# Mutating a minibinder against a CENP-V/GFA domain

The target is a CENP-V/GFA domain-containing protein from Marivivens niveibacter.

Target sequence: MEGYHAGGCQCGRVRYRISNMMDNGHACHCRMCQKASGSLVMFWVSCPVSNLTWTRNMPEVFSSSDIAERSFCRDCGTTLTFRRIGRPHVSISIASLDKPQDVPLKFVWGVEARTDHFDMLDTVPSHKSDMDFITTEQAVLTSHQHPDHET

Starting binder: GVEQKIEDLIDFAMDFARGNAKLAMSIIASIIQDYPKFAEELRQYIENGDYTEEEAREIIREILRKVYAEKAKQ

A model of the two together, with the target as the first chain:
């Protein structure tokens, strides 16, 4: 994937730029990814370490094993990266990109930890979240989320 | 360039597979699924042999060169 892509944490404290993404978008169901994200799946894309630039602040790092590090925003908790220590590539959370739709998926990993929730997504009732009864002025909602572009 | 992109994917697949040659080849076959002729060629290597890590790297490299050459026609 050519060009550069920008992204960051939910609150905007930590931002990055990636050039030359690998064509390896993938999902991981492993328990470590579940615990790291608070979600039942993480989505990753990789690049060489030299192609990841932190453009605003640095993330905090958690040593999740003897050989692995996970970075995250200390203020809002967004998980940003996963890497094996000393290896030349790093994986970036697709969900932390400004345009996550730009990354196609190629494979799924950790399928032994996949929960049955994913079988249920198309069968349980669904609702849109854009119902605007809140616009009746009973609440003021101010988002603290950074916009999906550079600032 | 193209050769560096190929080496980056090989390094990723081998690191992800922790040096398991057939698993790394299988990961690459998944990555190139939009080029089914070349994905199938790689699966035939997987089915028909056992490889050292270096042999697998060379097989993957040759196949990825074909994929990128096909991409360049588009």
């Amino acid at each position: 994937m050519e060009g550069y892509h920008a992204g960051g944490c939910q609150c905007g404290r930590v931002r990055y730029r990636i050039s030359n993404m690998m064509d390896n978008g993938h999902a991981c169901h492993c328990r470590m990814c579940q615990k790291a994200s608070g979600s039942l799946v993480m989505f990753w894309v990789s690049c060489p370490v030299s192609n990841l630039t932190w453009t605003r602040n640095m993330p905090e790092v958690f040593s999740s094993s003897d050989i692995a590090e996970r970075s995250f925003c200390r203020d809002c908790g967004t998980t940003l990266t996963f890497r094996r220590i000393g290896r030349p590539h790093v994986s970036i959370s697709i969900a932390s990109l400004d345009k996550p739709q730009d990354v196609p998926l190629k494979f799924v990993w950790g399928v032994e930890a996949r929960t049955d929730h994913f079988d249920m997504l198309d069968t349980v009732p669904s609702h849109k979240s854009d119902m605007d009864f809140i616009t009746t002025e009973q609440a003021v909602l101010t988002s603290h989320q950074h916009p999906d572009h550079e600032t | 360039g193209v050769e560096q992109k190929i080496e980056d994917l090989i390094d990723f697949a081998m690191d992800f597979a922790r040096g398991n040659a057939k698993l790394a080849m299988s990961i690459i076959a998944s990555i190139i699924q939009d080029y089914p002729k070349f994905a199938e060629e790689l699966r035939q290597y997987i089915e028909n042999g056992d490889y050292t890590e270096e042999e697998a790297r060379e097989i993957i490299r040759e196949i990825l060169r074909k994929v990128y050459a096909e991409k360049a026609k588009q």

All structures and binding effects described here were computed, and none was measured in an experiment.

## Round 1

The binder was changed by Phe12Thr/Asp15Glu. In its first helix, Phe12 had rested against target Asn24, His26, His89 and Phe107, while Asp15 hydrogen-bonded to target His89 and the Arg84 backbone and formed a salt bridge with Arg87. What followed for predicted binding was essentially no net effect, and the starting design remained the running best. Thr12 reached target Met22 and His89, and Glu15 kept the salt bridge. A new hydrogen bond from binder Asp8 to target His89 may have helped offset the losses.

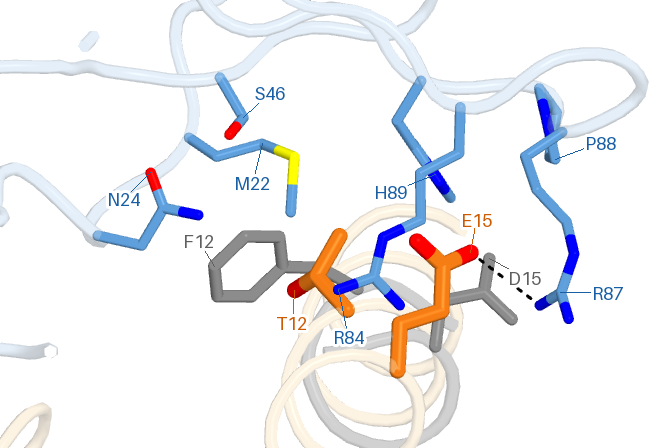
Phe12Thr/Asp15Glu near target Met22, Arg87 and His89, with old side chains gray, new ones orange and target residues blue. Each close-up shows one of several predicted models, with close polar atoms joined by dashes; some don't hold up in repeat predictions, and the text doesn't count them.

## Round 2

Asp8Lys/Phe12Glu replaced an aspartate lying against target Met22, along with the phenylalanine. This made for a much worse predicted binder, with no reliable placement on the target. Burying a carboxylate in place of an aromatic ring was probably costly, though the charge reversal may also have mattered.

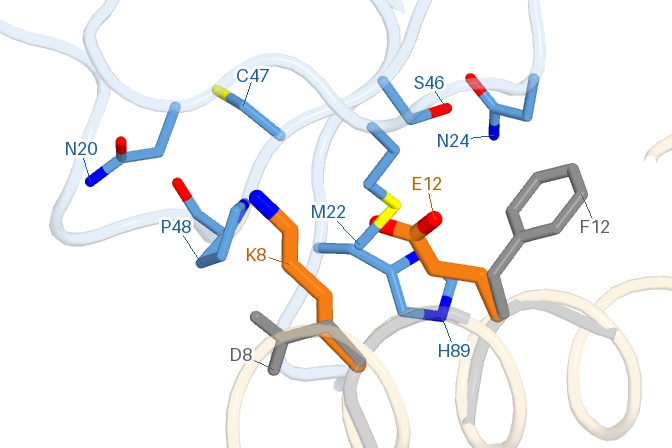
Asp8Lys/Phe12Glu overlaid on the earlier pose, near target Met22, Asn24 and His89.

## Round 3

Asp15Ala/Ser30Glu altered the partner of target Arg87 and a second-helix serine that only grazed target Lys106 and Phe107. The pair greatly weakened modelled binding. Glu30 lay against target Phe107, but Ala15 scarcely reached the arginines, so losing the aspartate's polar bonds was a likely cause.

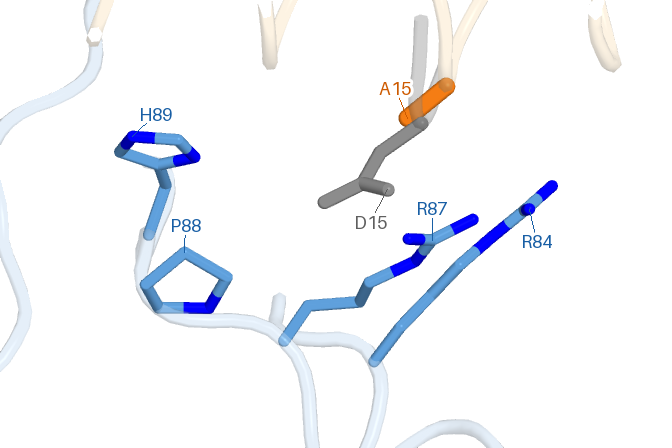
Asp15Ala beside target Arg84, Arg87 and His89.

## Round 4

Asp15Gln/Phe16Tyr/Ser30Leu changed those same positions plus Phe16, which sat on target Phe107 and Trp109. A severe impairment was predicted, and the model could not settle on a complex. Glutamine cannot form a salt bridge, but any of these mutations could have contributed.

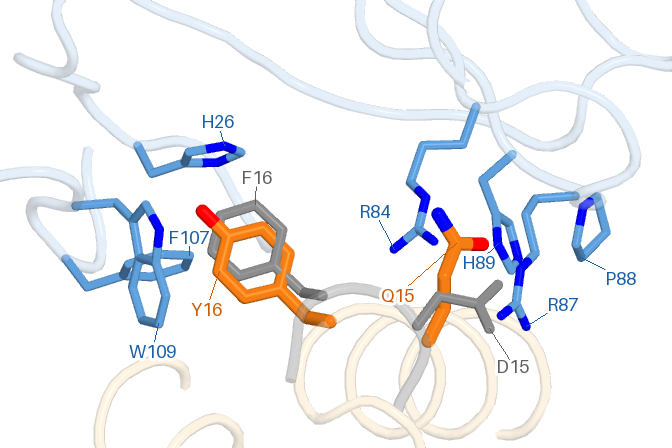
Asp15Gln/Phe16Tyr with target Arg87, Phe107 and Trp109.

## Round 5

Phe12His/Asp15Tyr replaced residues that both touched target His89. The result was a far poorer computed binder with an uncertain pose. Tyrosine plausibly brought too much bulk, and no charge, to the site beside target Arg87.

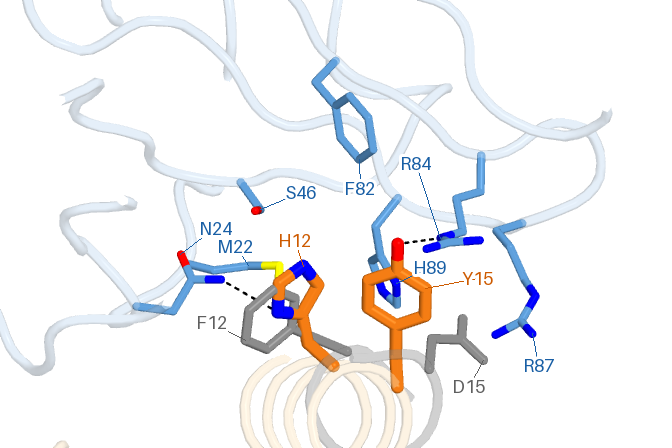
Phe12His/Asp15Tyr near target Asn24, Arg87 and His89.

## Round 6

Phe12Lys/Gln33Phe removed the ring beside target His89 and a loop glutamine hydrogen-bonded to the backbone of target Lys106. Predicted binding weakened sharply, leaving no trustworthy pose. A buried lysine or an exposed phenylalanine could each have been responsible.

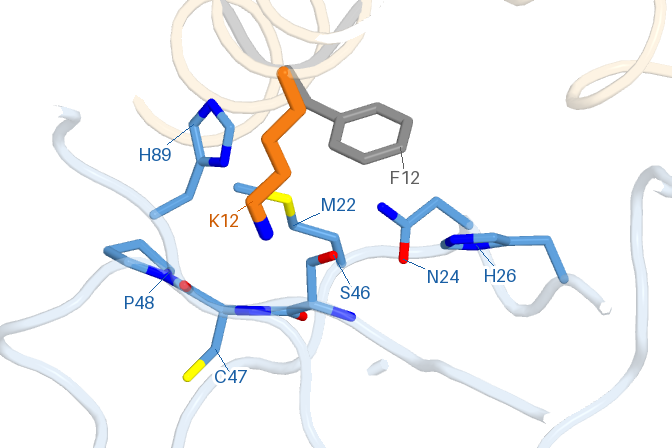
Phe12Lys overlaid on the earlier pose, near target Asn24, His26 and His89.

## Round 7

The binder was changed by Asp11Val/Phe12Ile/Phe16Tyr. Asp11 had only brushed target His89, while the phenylalanines covered target Phe107 and its neighbors. Predicted binding was enhanced, and this became the running best. Val11 settled against target Pro88 and His89, Ile12 against Met22 and His89, and Tyr16 added a hydrogen bond to target His26 while keeping its aromatic contacts. The broader nonpolar surface and new bond probably helped, though no mutation could be credited alone.

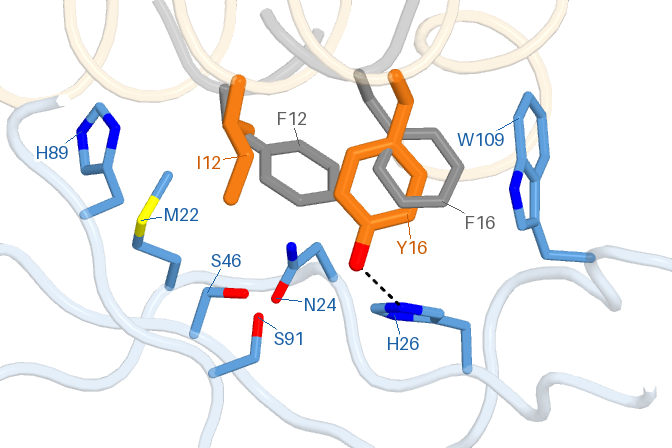
Phe12Ile/Phe16Tyr with target Met22, His26, His89 and Trp109.

## Round 8

Ile12Leu/Asp15Asn altered the contact with target Met22 and His89 and the salt bridge to Arg87. It made for a much worse modelled binder that could not be placed with confidence. Asparagine keeps aspartate's shape without its charge, which again suggested that the charge mattered, although leucine's different branching might also have hurt.

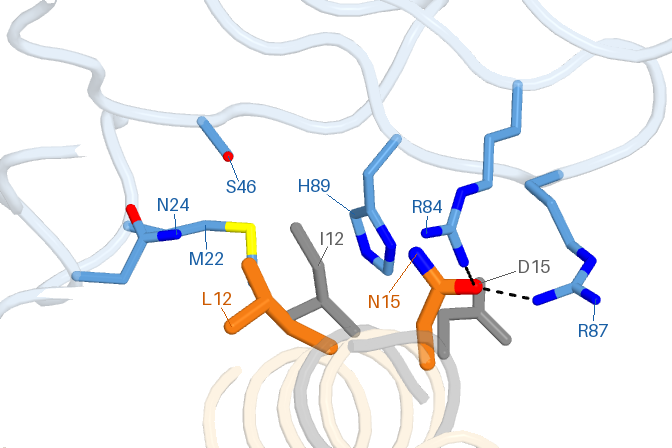
Ile12Leu/Asp15Asn near target Met22, Arg87 and His89.

## Round 9

Tyr16Asn/Ala17Glu replaced the ring spanning target His26, Phe107 and Trp109, and an alanine with no lasting target contact. It greatly weakened predicted binding, and no dependable pose emerged. A short polar amide would be expected to cover those aromatic rings poorly.

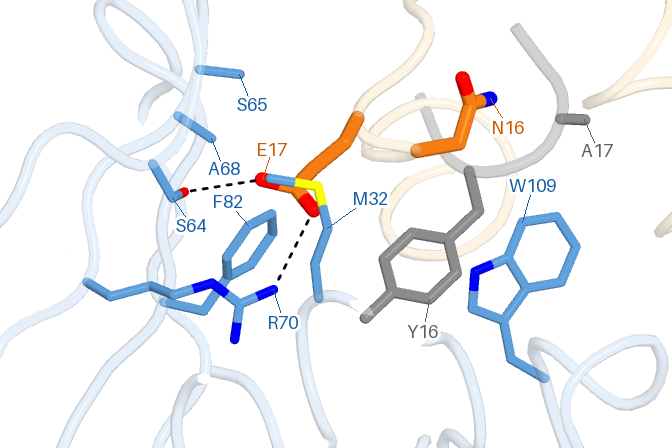
Tyr16Asn/Ala17Glu with target Arg70, Phe82 and Trp109.

## Round 10

Asp8Glu/Val11Leu lengthened two side chains. Asp8 had touched target Met22 and hydrogen-bonded to His89, and Val11 had lain against Pro88 and His89. What followed was a predicted impairment. Leu11 kept the same partners, but Glu8 lost the hydrogen bond and binder Leu9 left target Met22. These losses apparently outweighed an added salt bridge between binder Asp15 and target Arg84.

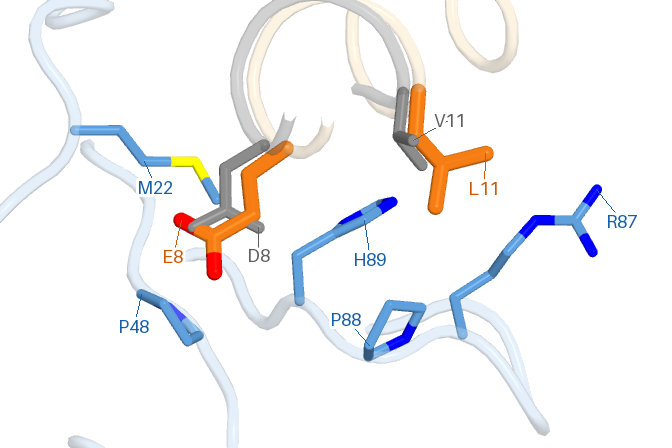
Asp8Glu/Val11Leu beside target Met22, Pro88 and His89.

## Round 11

Leu9Pro/Leu23Gly replaced leucines touching target Met22 and Trp109, respectively. This made for a far worse predicted binder. Pro9 still met the methionine, but Gly23 had no steady contact. Both substitutions also tend to destabilize helices, which probably compounded the loss.

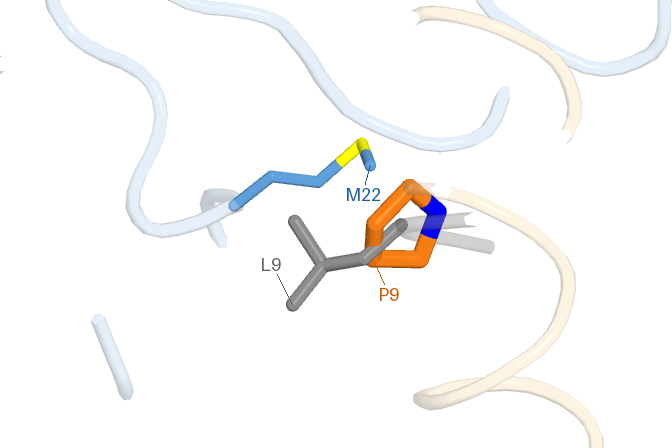
Leu9Pro beside target Met22.

## Round 12

Ile12Asn/Tyr16Met changed the residue against target Met22 and His89 and the one hydrogen-bonded to His26. The pair strengthened computed binding and became the running best. Asn12 retained those contacts and added a hydrogen bond to target Asn24. Met16 gave up tyrosine's bond but still covered target His26, Phe107 and Trp109, suggesting that a flexible nonpolar chain could stand in for a ring.

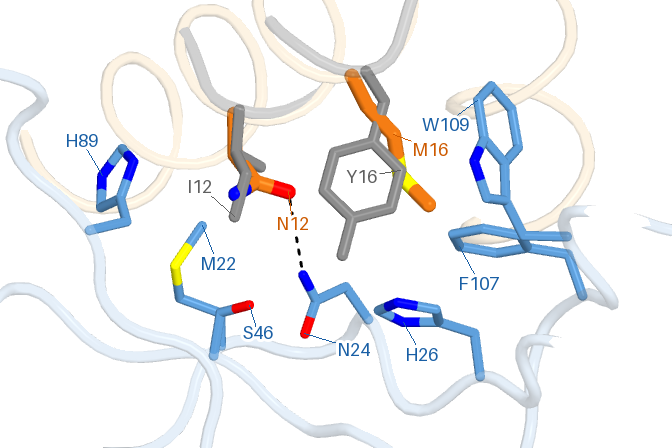
Ile12Asn/Tyr16Met with target Asn24, His26, Phe107 and Trp109.

## Round 13

The binder was changed by Asp8Gly/Leu23Met. Asp8 had contacted target Met22 and hydrogen-bonded to His89, while Leu23 lay on target Trp109. Predicted binding was severely impaired. Met23 kept its partner, but Gly8 hardly reached the target and binder Asn12 slipped off target His89. Glycine, with no side chain and little helical preference, was the likelier cause.

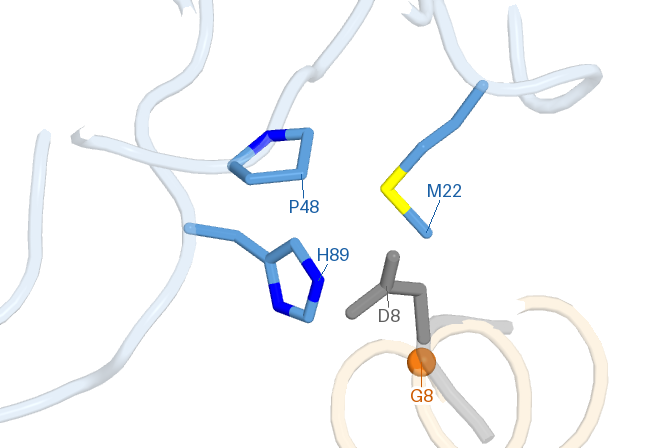
Asp8Gly near target Met22, Pro48 and His89.

## Round 14

Ile27Leu/Ile31Val altered second-helix residues that shared target Phe107, with Ile27 also touching Trp109 and Ile31 touching Asn24. It made for a worse modelled binder. Both replacements kept their partners, so the contacts explained little, although binder Asn12 again lost target His89.

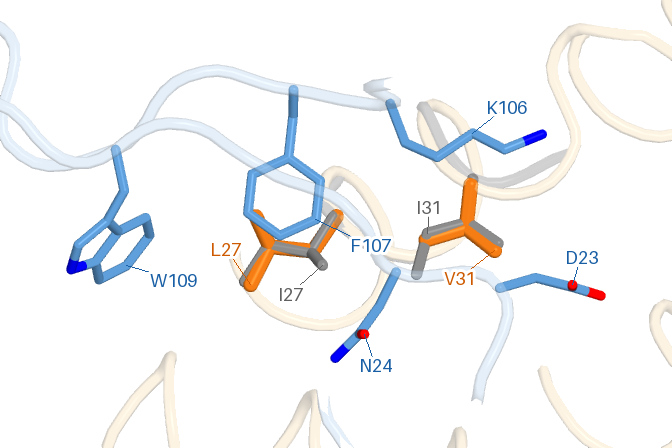
Ile27Leu/Ile31Val with target Asn24, Phe107 and Trp109.

## Round 15

Leu9Ile/Ile31Trp changed a leucine now only skimming target Met22 and Asp23, and the isoleucine against target Asn24 and Phe107. It greatly weakened predicted binding, and the pose became unreliable. Tryptophan may have been too large for isoleucine's space.

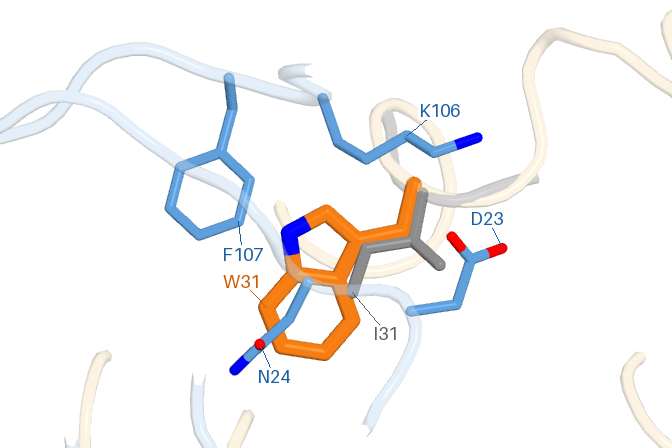
Ile31Trp overlaid on the earlier pose, near target Asn24, Lys106 and Phe107.

## Round 16

Val11Gly/Asp15Asn/Ile31Phe replaced residues contacting target Pro88, Arg87 and Phe107, respectively. A large impairment was predicted, without a convincing complex. Helix weakening, lost charge and crowding were all plausible and could not be separated.

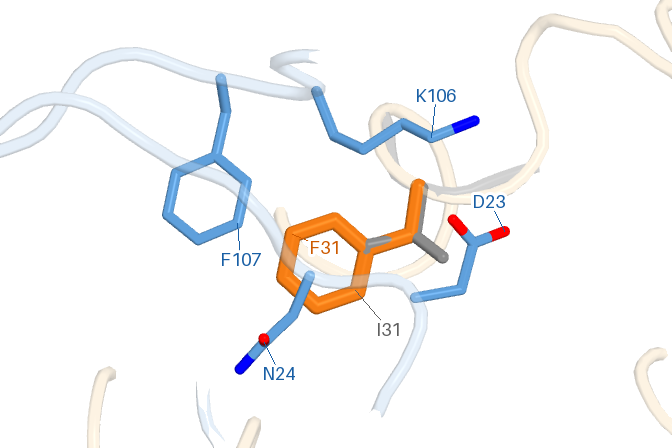
Ile31Phe overlaid on the earlier pose, near target Asn24, Lys106 and Phe107.

## Round 17

Leu9Tyr/Asn12Trp replaced the leucine at the edge of target Met22 and the asparagine hydrogen-bonded to target Asn24. This made for a better predicted binder and a new running best. Tyr9 lay against target Met22 and hydrogen-bonded to the Asp23 backbone, while Trp12 spanned Met22, Asn24, His89 and Phe107. Binder Asp15 regained its hydrogen bond to target His89 as binder Asp8 lost its contacts. Together, the larger rings probably covered this surface more fully.

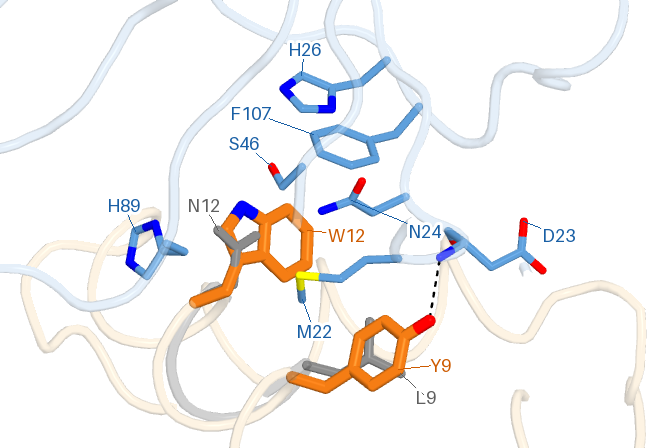
Leu9Tyr/Asn12Trp with target Met22, Asp23, Asn24, His89 and Phe107.

## Round 18

Tyr9Leu/Met16Leu changed the tyrosine bonded to target Asp23 and the methionine on target Phe107 and Trp109. It weakened predicted binding. Leu16 kept both partners, but Leu9 made only glancing contact, and binder Lys5 lost its salt bridge to target Glu2. New bonds from binder Tyr68 and Lys71 to target Asp23 apparently did not compensate.

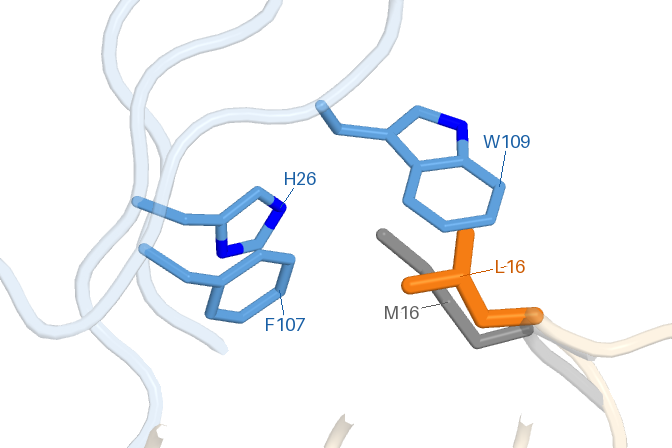
Met16Leu beside target His26, Phe107 and Trp109.

## What this target wants

The best design came from round 17. It carried Leu9Tyr/Asp11Val/Phe12Trp/Phe16Met relative to the start and was predicted to bind far better, with a confidently modelled interface.

Final binder: GVEQKIEDYIVWAMDMARGNAKLAMSIIASIIQDYPKFAEELRQYIENGDYTEEEAREIIREILRKVYAEKAKQ

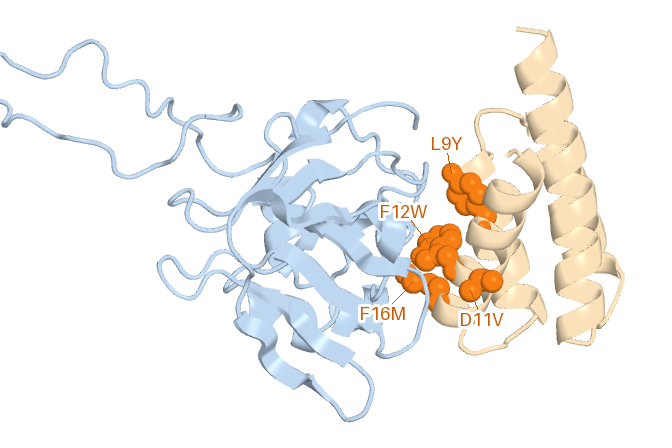
The final complex, with the target pale blue, the binder pale orange and the side chains that differ from the start as orange spheres.

The predictions favor nonpolar cover for target Phe107 and Trp109, supplied by binder Met16, Leu23, Ile27 and Ile31. Along the first helix, they favor Tyr9 against target Met22 and Asp23, Val11 against target Pro88, and Trp12 reaching from target Met22 to Phe107. Binder position 12 also accommodated smaller neutral residues, including asparagine.

They also favor an acid at binder position 15, facing target Arg87, since every variant without one fared far worse. Binder Lys5 and Asp34 formed salt bridges with target Glu2 and Lys106, respectively, though neither was mutated.

The predictions argue against charge at binder position 12, a short polar residue at 16, an aromatic ring at 31, and glycine or proline in the interface helices. Because mutations always came in groups, each of these preferences remains an inference.